The target is an HTH hxlR-type domain-containing protein from Alphaproteobacteria.

Target sequence: MTMQDGKTRFPEGHLTCPVRRTLSVISGKWTLLILHELMVQPRRFNALKRDLNGISQRLLTAQLKAMVEEGLVHREVHDVVPPHVEYSLTAKGHSLKPVIDALEAWGAAEIAAEPAG

Starting minibinder sequence: MTAEERWRRFERALDRAIATFKRRKDQGDLFNADLYAIFKKVREEGEKPKSPEEFLEQLKRAADELAQ

Computed backbone of the complex, before any changes:
């Protein structure tokens, strides 16, 4: 990407770099863990909260909202009785898989301390 | 896992990510074109991160530099 374009993906001043903003959103440990869980399958809120042991309901709500606003996560209300909400990755969210894979490769020895690996 | 083995796994994952982003860029994906440029810059500038958090900081710095 060059600076000679009339409009670039990385403009100085008033335009936002979408990837830079995305990298900021996913820099928190909870956001990375949410992405990892949703790479596997869509999840309901309570399933995410259970799998992300130690996260508060308030914090998980805030993280999911930020990820929806960034276009990484889709929030869907299923029209059934009783209704429920499900979170899934958007195409943009799925495109971050190589980022997640690289981070996991770096930390794999610490994570794989469990014998299942 | 030794530090060298961990580094080699990371380098392979990084190179695979770059290849994926390039392929998607060539298919017209502008978001992945930016990911390609950022990851390539970090790969070429050569500092070994000490942690996943440091790697993320390197990516953000590269994005900021490319935006200048």
């Amino acid at each position: 990407m060059t600076m000679q374009d009339g409009k670039t993906r990385f403009p100085e001043g008033h335009l936002t770099c979408p990837v830079r903003r995305t990298l900021s959103v996913i820099s928190g440990k909870w956001t990375l863990l949410i992405l990892h869980e949703l790479m596997v399958q869509p999840r309901r809120f309570n399933a995410l909260k259970r799998d992300l042991n130690g996260i508060s309901q308030r914090l998980l709500t805030a993280q999911l909202k930020a990820m929806v606003e960034e276009g990484l996560v889709h929030r869907e209300v299923h029209d059934v009785v009783p209704p429920h909400v499900e979170y899934s990755l958007t195409a943009k969210g799925h495109s971050l898989k190589p980022v997640i894979d690289a981070l996991e490769a770096w930390g794999a020895a610490e994570i794989a301390a469990e014998p299942a690996g | 896992m030794t530090a060298e083995e961990r580094w080699r796994r990371f380098e392979r994952a990084l190179d695979r990510a770059i290849a994926t982003f390039k392929r998607r860029k060539d298919q017209g994906d502008l978001f992945n074109a930016d990911l390609y440029a950022i990851f390539k810059k970090v790969r070429e500038e050569g500092e070994k991160p000490k942690s996943p958090e440091e790697f993320l900081e390197q990516l953000k710095r590269a994005a900021d530099e490319l935006a200048q």

All structures and outcomes here are a model's predictions, plausible but unverified by measurement.

Problem: Tell me what the binder edits Phe21Pro and Leu59Arg do to predicted affinity for the target.

Solution: They lower it sharply, so the starting design remains the running best. Phe21, in helix 1, lies against the target's Pro98 and Val99, and Leu59, in helix 3, against its Leu23. The variant cannot be placed reliably. Proline disrupts helices and arginine brings charge to a nonpolar contact, so either could be responsible.

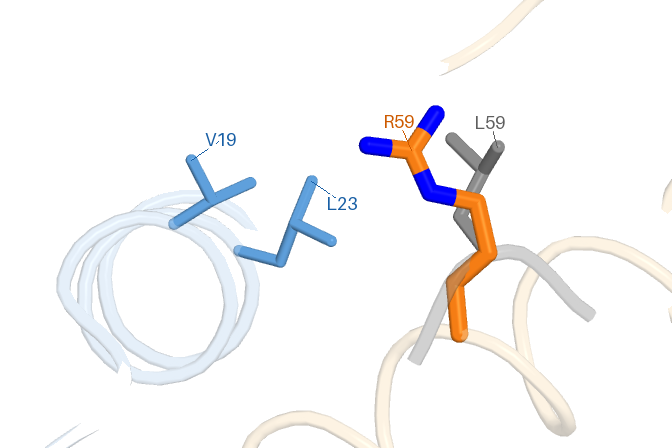
Leu59Arg is overlaid on the earlier pose near target Val19 and Leu23, with the old side chain gray, the new one orange and target residues blue. Each close-up shows one of several predicted models, with close polar atoms joined by dashes; the text counts only contacts that most of the models share.

Problem: Is predicted binding diminished in the Pro49Met, Lys60Asp variant?

Solution: Yes, diminished. In the binder's loop, Met49 keeps proline's contact with target Trp106. In helix 3, Lys60 rests on target Arg20 and Leu23, whereas the shorter Asp60 only grazes Ser27. The pose shifts, and binder Leu59 also loses Leu23. Lost nonpolar coverage there may contribute.

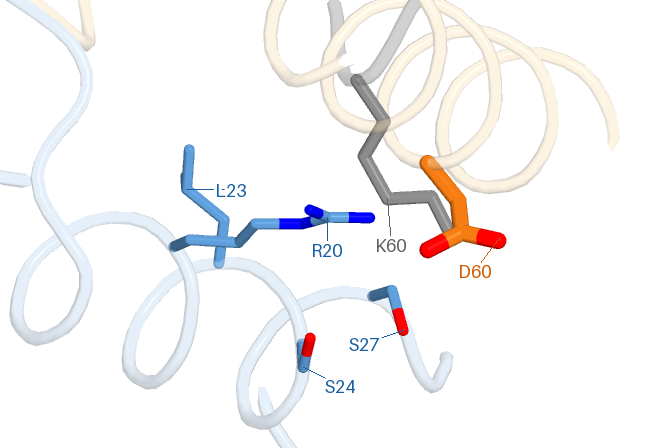
Lys60Asp is shown with target Arg20, Leu23, Ser24 and Ser27.

Problem: Does the Leu35Met, Leu66Val variant show enhanced predicted affinity over the running best?

Solution: No, diminished. Met35, in helix 2, meets target Val19 just as leucine does, and position 66, in helix 3, has no lasting target contact with either residue. The contacts do not explain the decline.

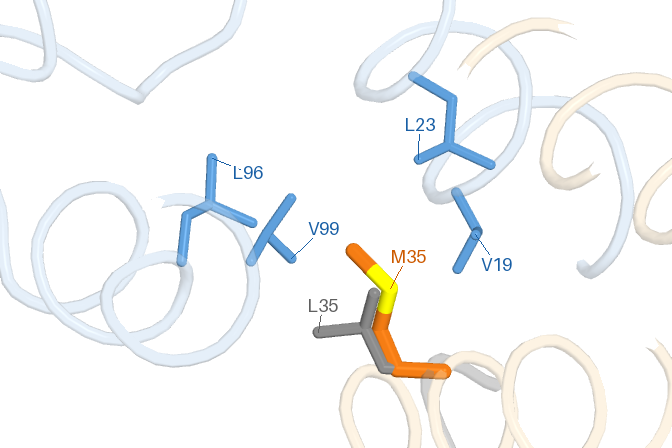
Leu35Met is shown with target Val19, Leu23, Leu96 and Val99.

Problem: Estimate whether Arg6Lys with Asp64Gln improves, impairs or maintains binding.

Solution: The pair is predicted to impair it. In helix 1, Lys6 still lies on target Trp106 but trades arginine's hydrogen bond to that backbone for a salt bridge with Glu110. In helix 3, neutral Gln64 gives up aspartate's salt bridge with target Arg20, a plausible cost. Binder contacts with Pro18 and Leu23 also disappear.

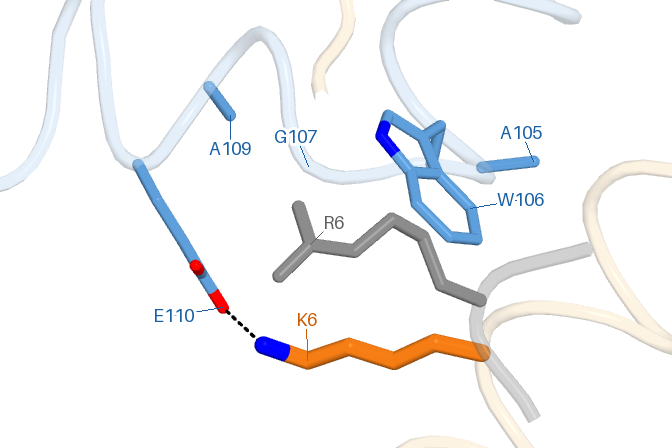
Arg6Lys is shown with target Ala105, Trp106 and Glu110.

Problem: What do Pro52Phe and Lys60Leu, both in helix 3, do to predicted affinity?

Solution: They lower it. Phe52 leaves proline's partner, target Trp106, for Leu32, Leu103 and Ile111. Leu60 keeps target Leu23 and adds Ser24 and Ser27, but loses Arg20. Meanwhile, binder Leu59 and Asp64 stop packing against Leu23 and Arg20, respectively. The new nonpolar contacts may come at the expense of the helix's existing fit.

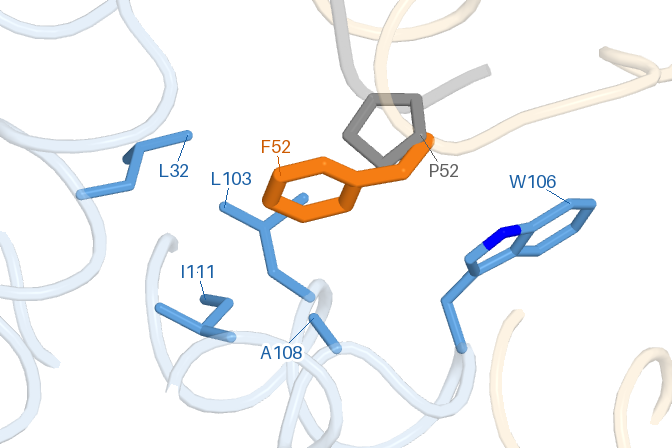
Pro52Phe is shown with target Leu32, Leu103, Trp106 and Ile111.

Problem: Is predicted binding diminished by the binder edit Phe10Tyr, in helix 1?

Solution: No; it is enhanced, and this variant becomes the running best. The ring, now bearing a hydroxyl, stays on target Trp106 but no longer meets Ala102. Binder Trp7 loses Trp106, and Phe31 loses Pro18. The gain belongs to this single edit, although the contacts offer no reason for it.

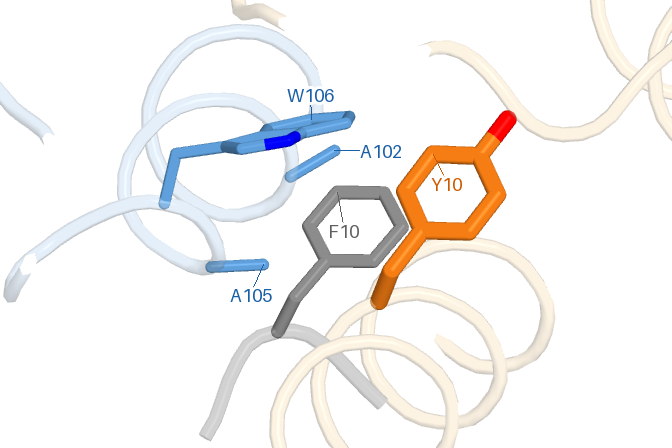
Phe10Tyr is shown with target Ala102, Ala105 and Trp106.

Problem: Does the Phe21Tyr, Asp34Tyr variant show enhanced predicted affinity over the running best?

Solution: Yes, enhanced, and both edits carry forward. Tyr21 keeps target Pro98 and adds a hydrogen bond to the Ser95 backbone, while binder Arg24 loses its own bond there. In helix 2, Tyr34 extends aspartate's contacts with target Cys17 and Val19 to the target's Met1, Phe10 and Pro18, and the pose shifts. Replacing a charge beside this nonpolar patch may help, but this step cannot separate the edits.

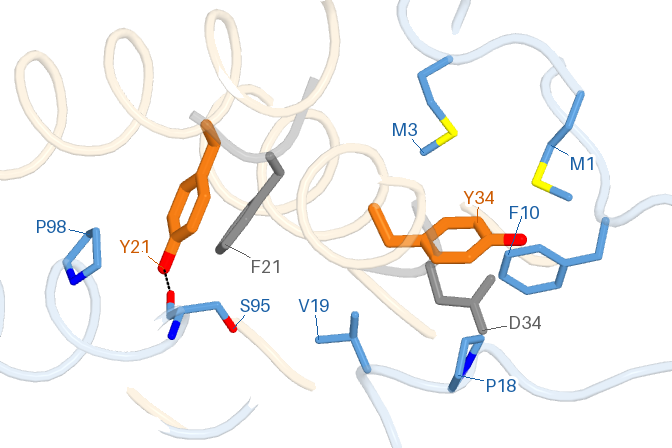
Asp34Tyr and Phe21Tyr are shown with target Met1, Phe10, Pro18, Val19, Ser95 and Pro98.

Problem: Estimate whether Phe39Tyr with Lys60Pro improves, impairs or maintains binding.

Solution: The pair likely impairs it severely, by the model's estimate. Phe39, in helix 2, covers target Val99. Lys60 lies along target Arg20 and Leu23, despite sharing arginine's charge, and hydrogen-bonds to Ser27. No dependable pose emerges for the variant. Proline could distort helix 3, and tyrosine's hydroxyl could suit the nonpolar site poorly.

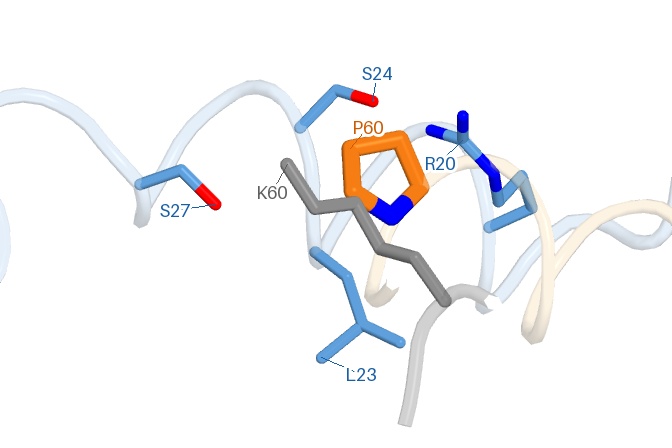
Lys60Pro is overlaid on the earlier pose near target Arg20, Leu23 and Ser27.

Problem: Tell me what Ala33Leu and Asp64Glu do to predicted affinity.

Solution: They lower it greatly. Ala33, in helix 2, has no regular target partner, while Asp64 forms the salt bridge with target Arg20. Glutamate preserves the charge, yet the complex becomes uncertain. Its extra length may matter, or leucine's bulk may.

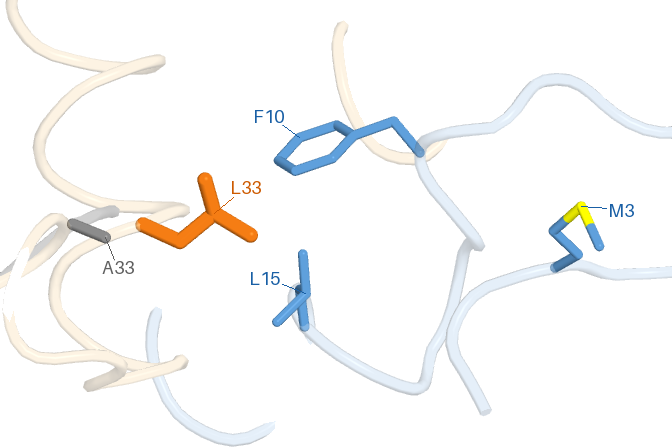
Ala33Leu is shown with target Met3, Phe10 and Leu15.

Problem: Is predicted binding diminished in the Tyr36Arg, Asp64Arg variant?

Solution: Yes, greatly, and the model settles on no convincing arrangement. Tyr36, in helix 2, makes no consistent target contact. Arg64 replaces the acidic partner of target Arg20 with a like charge, so repulsion is a reasonable suspect, though Tyr36Arg may contribute.

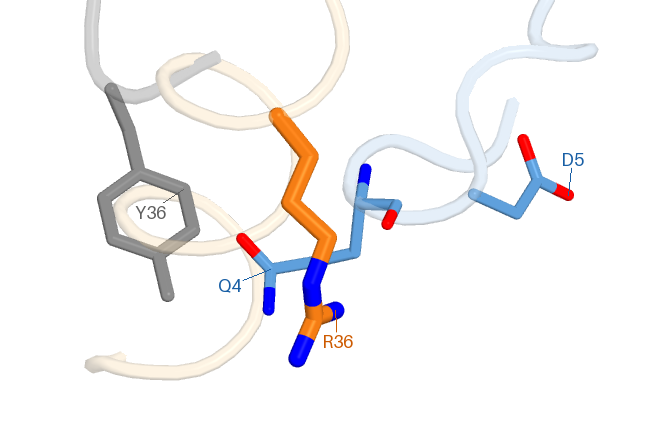
Tyr36Arg is overlaid on the earlier pose near target Gln4 and Asp5.

Problem: Does the Asn32Leu variant, edited in helix 2, show enhanced predicted affinity over the running best?

Solution: No, it is much diminished. Binder Asn32 only brushes target Ser95, yet leucine alone leaves the binding mode unresolved. So light a contact does not explain the loss; perhaps this position needs a polar side chain.

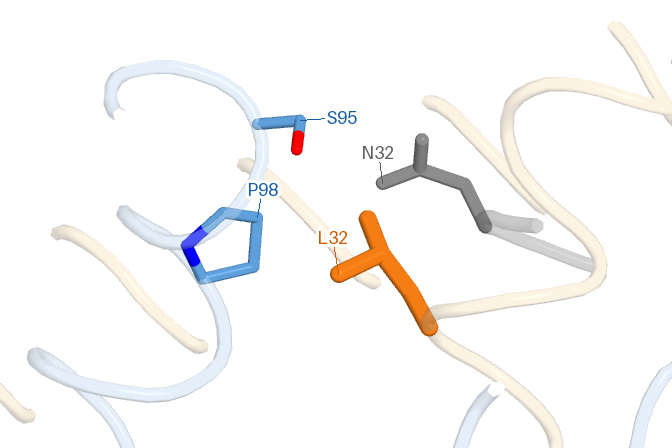
Asn32Leu is shown with target Ser95 and Pro98.

Problem: Estimate whether Tyr21Met with Lys48Tyr improves, impairs or maintains binding.

Solution: A severe impairment is predicted, with no trustworthy pose. Methionine removes both the ring against target Pro98 and the hydroxyl bonded to Ser95. Lys48, in the loop, has only a glancing contact with target Trp106. The result fits a need for an aromatic residue at 21, without clearing Lys48Tyr.

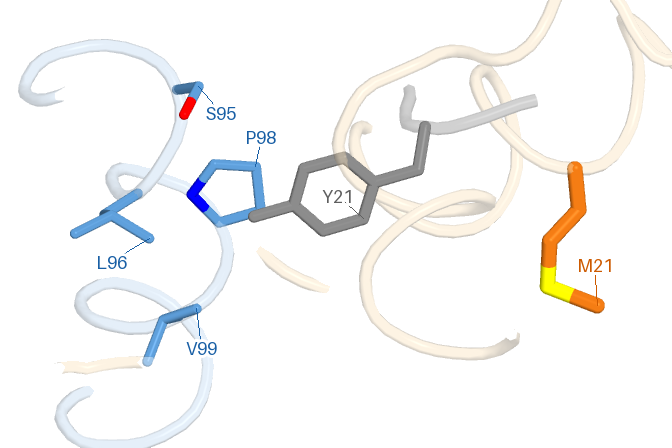
Tyr21Met is overlaid on the earlier pose near target Ser95, Pro98 and Val99.

Problem: What do Arg6Glu and Leu56Phe do to predicted affinity?

Solution: They leave it about unchanged, and neither is kept. Glu6 loses arginine's packing on target Trp106 and the salt bridge it makes with Glu110 in the running best. In helix 3, Phe56 expands leucine's contact with target Ser27 to Leu23, Ile26, Leu32, Val99 and Leu103. A gain may offset a loss, or neither edit may matter much.

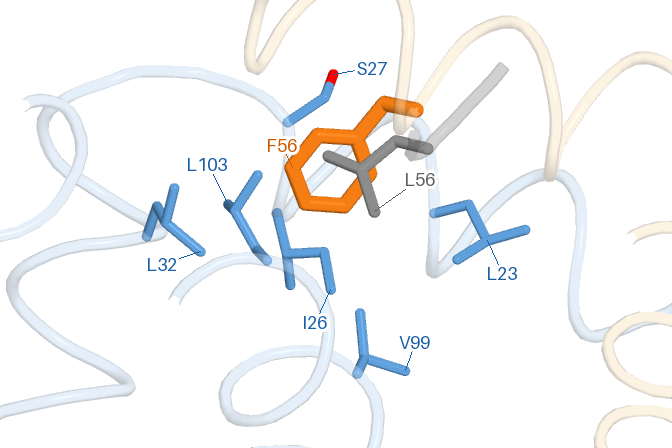
Leu56Phe is shown with target Leu23, Ile26, Ser27, Leu32, Val99 and Leu103.

Problem: Is predicted binding diminished in the Ala3Glu, Tyr21Phe variant?

Solution: No, it is essentially undiminished, and the running best stands. Position 3, in helix 1, stays clear of the target either way. Phe21 keeps target Pro98 while losing the Ser95 hydrogen bond. This suggests that the ring matters more than the hydroxyl, and that Asp34Tyr may have supplied much of the earlier gain.

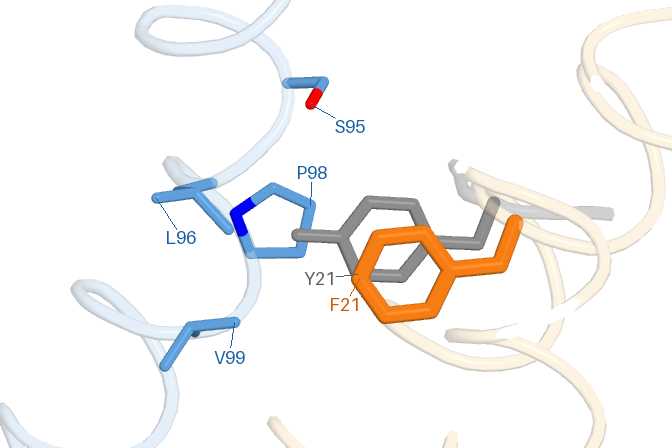
Tyr21Phe is shown with target Ser95, Pro98 and Val99.

Problem: Does the Thr20Phe, Leu56Val variant show enhanced predicted affinity over the running best?

Solution: No, comparable, so neither edit carries forward. In helix 1, Phe20 adds target Ser95 to threonine's contact with Pro98. The smaller Val56 still reaches target Ser27. Position 56 appears to accept nonpolar side chains of several sizes.

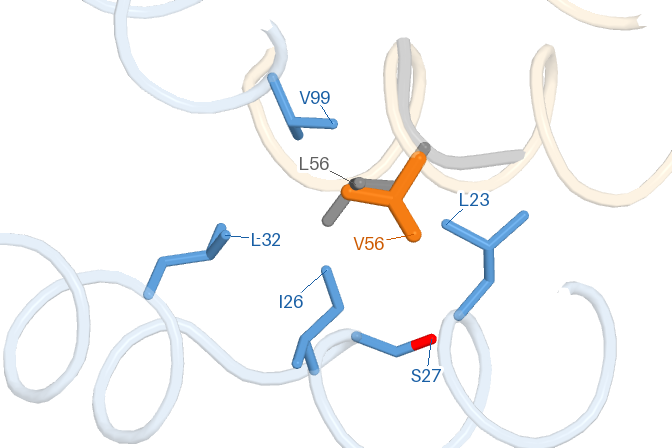
Leu56Val is shown with target Leu23, Ser27 and Leu32.

Problem: Estimate whether Arg9Leu with Phe31Lys improves, impairs or maintains binding.

Solution: The pair is expected to impair it heavily. Position 9, in helix 1, skims target Ala105 with either residue. Phe31, in helix 2, nestles against target Val19, Thr22 and Lys92, whereas Lys31 merely skirts Leu15, Lys92 and Ser95. Losing the ring and bringing a positive charge near Lys92 is the likelier cause.

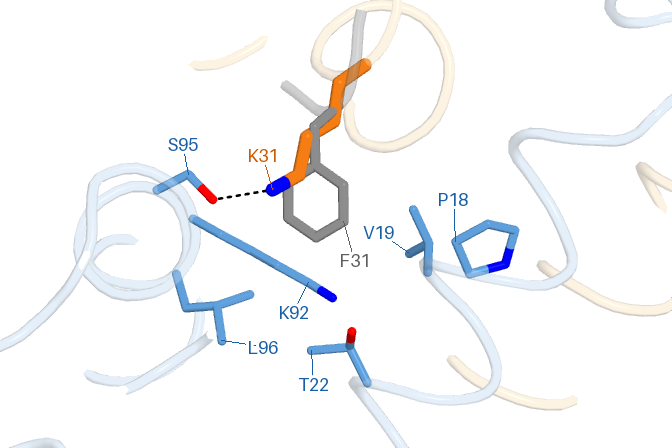
Phe31Lys is shown with target Val19, Thr22, Lys92 and Ser95.

Problem: Tell me what Ser51Val, in the loop, does to predicted affinity.

Solution: It lowers it sharply, and the binder's placement becomes uncertain. Ser51 hardly meets target Trp106, so the cause may lie within the binder. A serine just before a helix often caps it with a hydrogen bond, which valine's side chain cannot do.

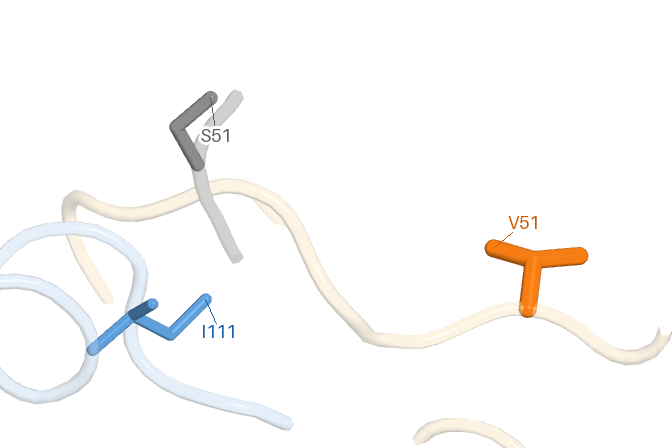
Ser51Val is overlaid on the earlier pose near target Ile111.

Problem: Is predicted binding diminished in the Arg24Thr, Tyr34Trp variant?

Solution: Yes, drastically, with no well-defined complex. Arg24, in helix 1, is by now only in light contact with target Ser95, while Tyr34 spreads over the patch around target Pro18 and Val19. Tryptophan may be too bulky there, though threonine could also weaken helix 1.

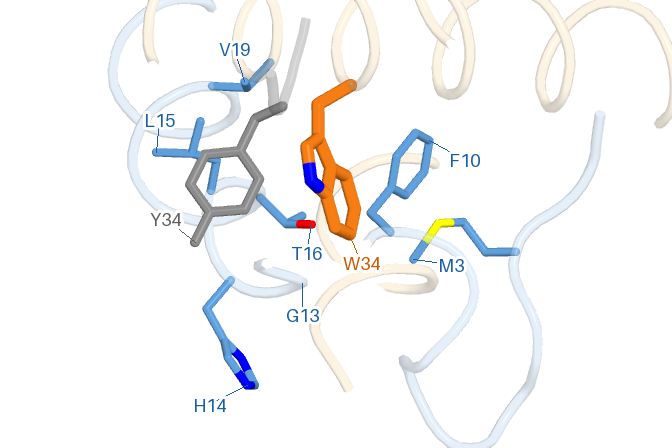
Tyr34Trp is shown with target Met3, Phe10, Leu15, Thr16 and Val19.

Problem: Does the Tyr34Gly, Lys60Met variant show enhanced predicted affinity over the running best?

Solution: Yes, enhanced, and both edits are kept. Gly34 gives up tyrosine's broad contacts, but binder Leu30 now reaches target Leu15, Ile38 meets Thr16, and the Ala63 backbone hydrogen-bonds to Thr16. Removing the ring may let these surfaces approach. Met60 loses the Ser27 hydrogen bond but covers target Arg20, Leu23 and Ser24 without lysine's like charge. Its unbranched chain may fit better than leucine, which loses Arg20, though neither edit is tested alone.

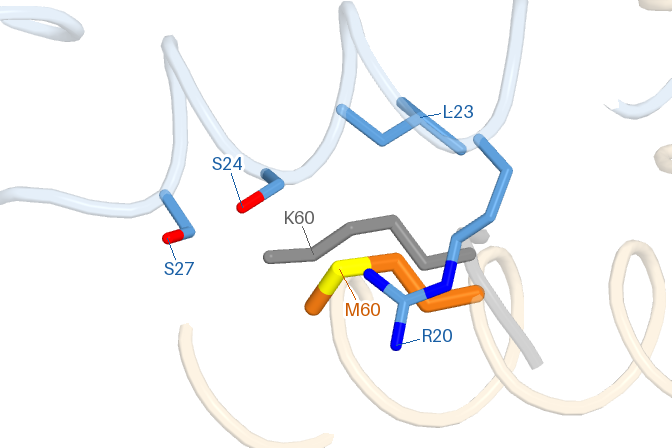
Lys60Met is shown with target Arg20, Leu23, Ser24 and Ser27.

This variant is the overall best, with a confidently modelled interface and far better predicted binding than the starting design. Its net edits are Phe10Tyr, Phe21Tyr, Asp34Gly and Lys60Met.

Final sequence: MTAEERWRRYERALDRAIATYKRRKDQGDLFNAGLYAIFKKVREEGEKPKSPEEFLEQLMRAADELAQ

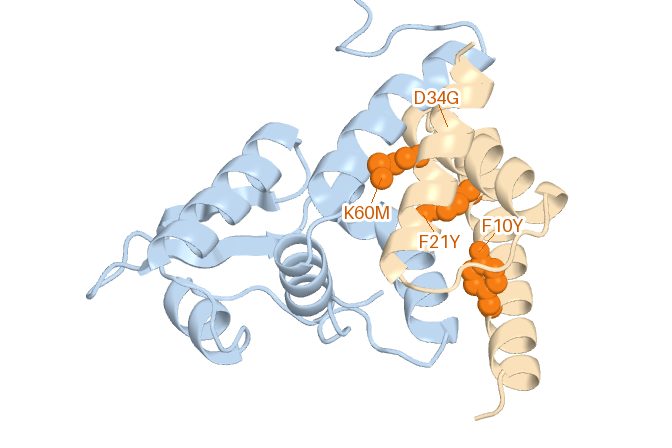
The final complex shows the target in pale blue, the binder in pale orange and the side chains that differ from the start as orange spheres.

The predictions favor a binder that covers two helical stretches of this target with mostly nonpolar side chains. Along target Ser95 to Trp106, they favor tyrosine at binder position 10 against Trp106, an aromatic ring at 21 against Pro98, and retaining Phe39 against Val99. Along target Leu15 to Ser27, they favor Phe31, Leu35 and Ile38 around Val19, Leu59 on Leu23, and Asp64 paired with Arg20. Glycine at 34 together with methionine at 60 fares best, while positions 20 and 56 appear tolerant.

The predictions argue against proline within the helices, charge at 31 or 59, and replacing Asp64, although that evidence comes from paired edits. Single edits warn against leucine at 32 and valine at 51, where small polar residues matter despite minimal target contact. Added bulk and extra contacts do not by themselves improve predicted binding.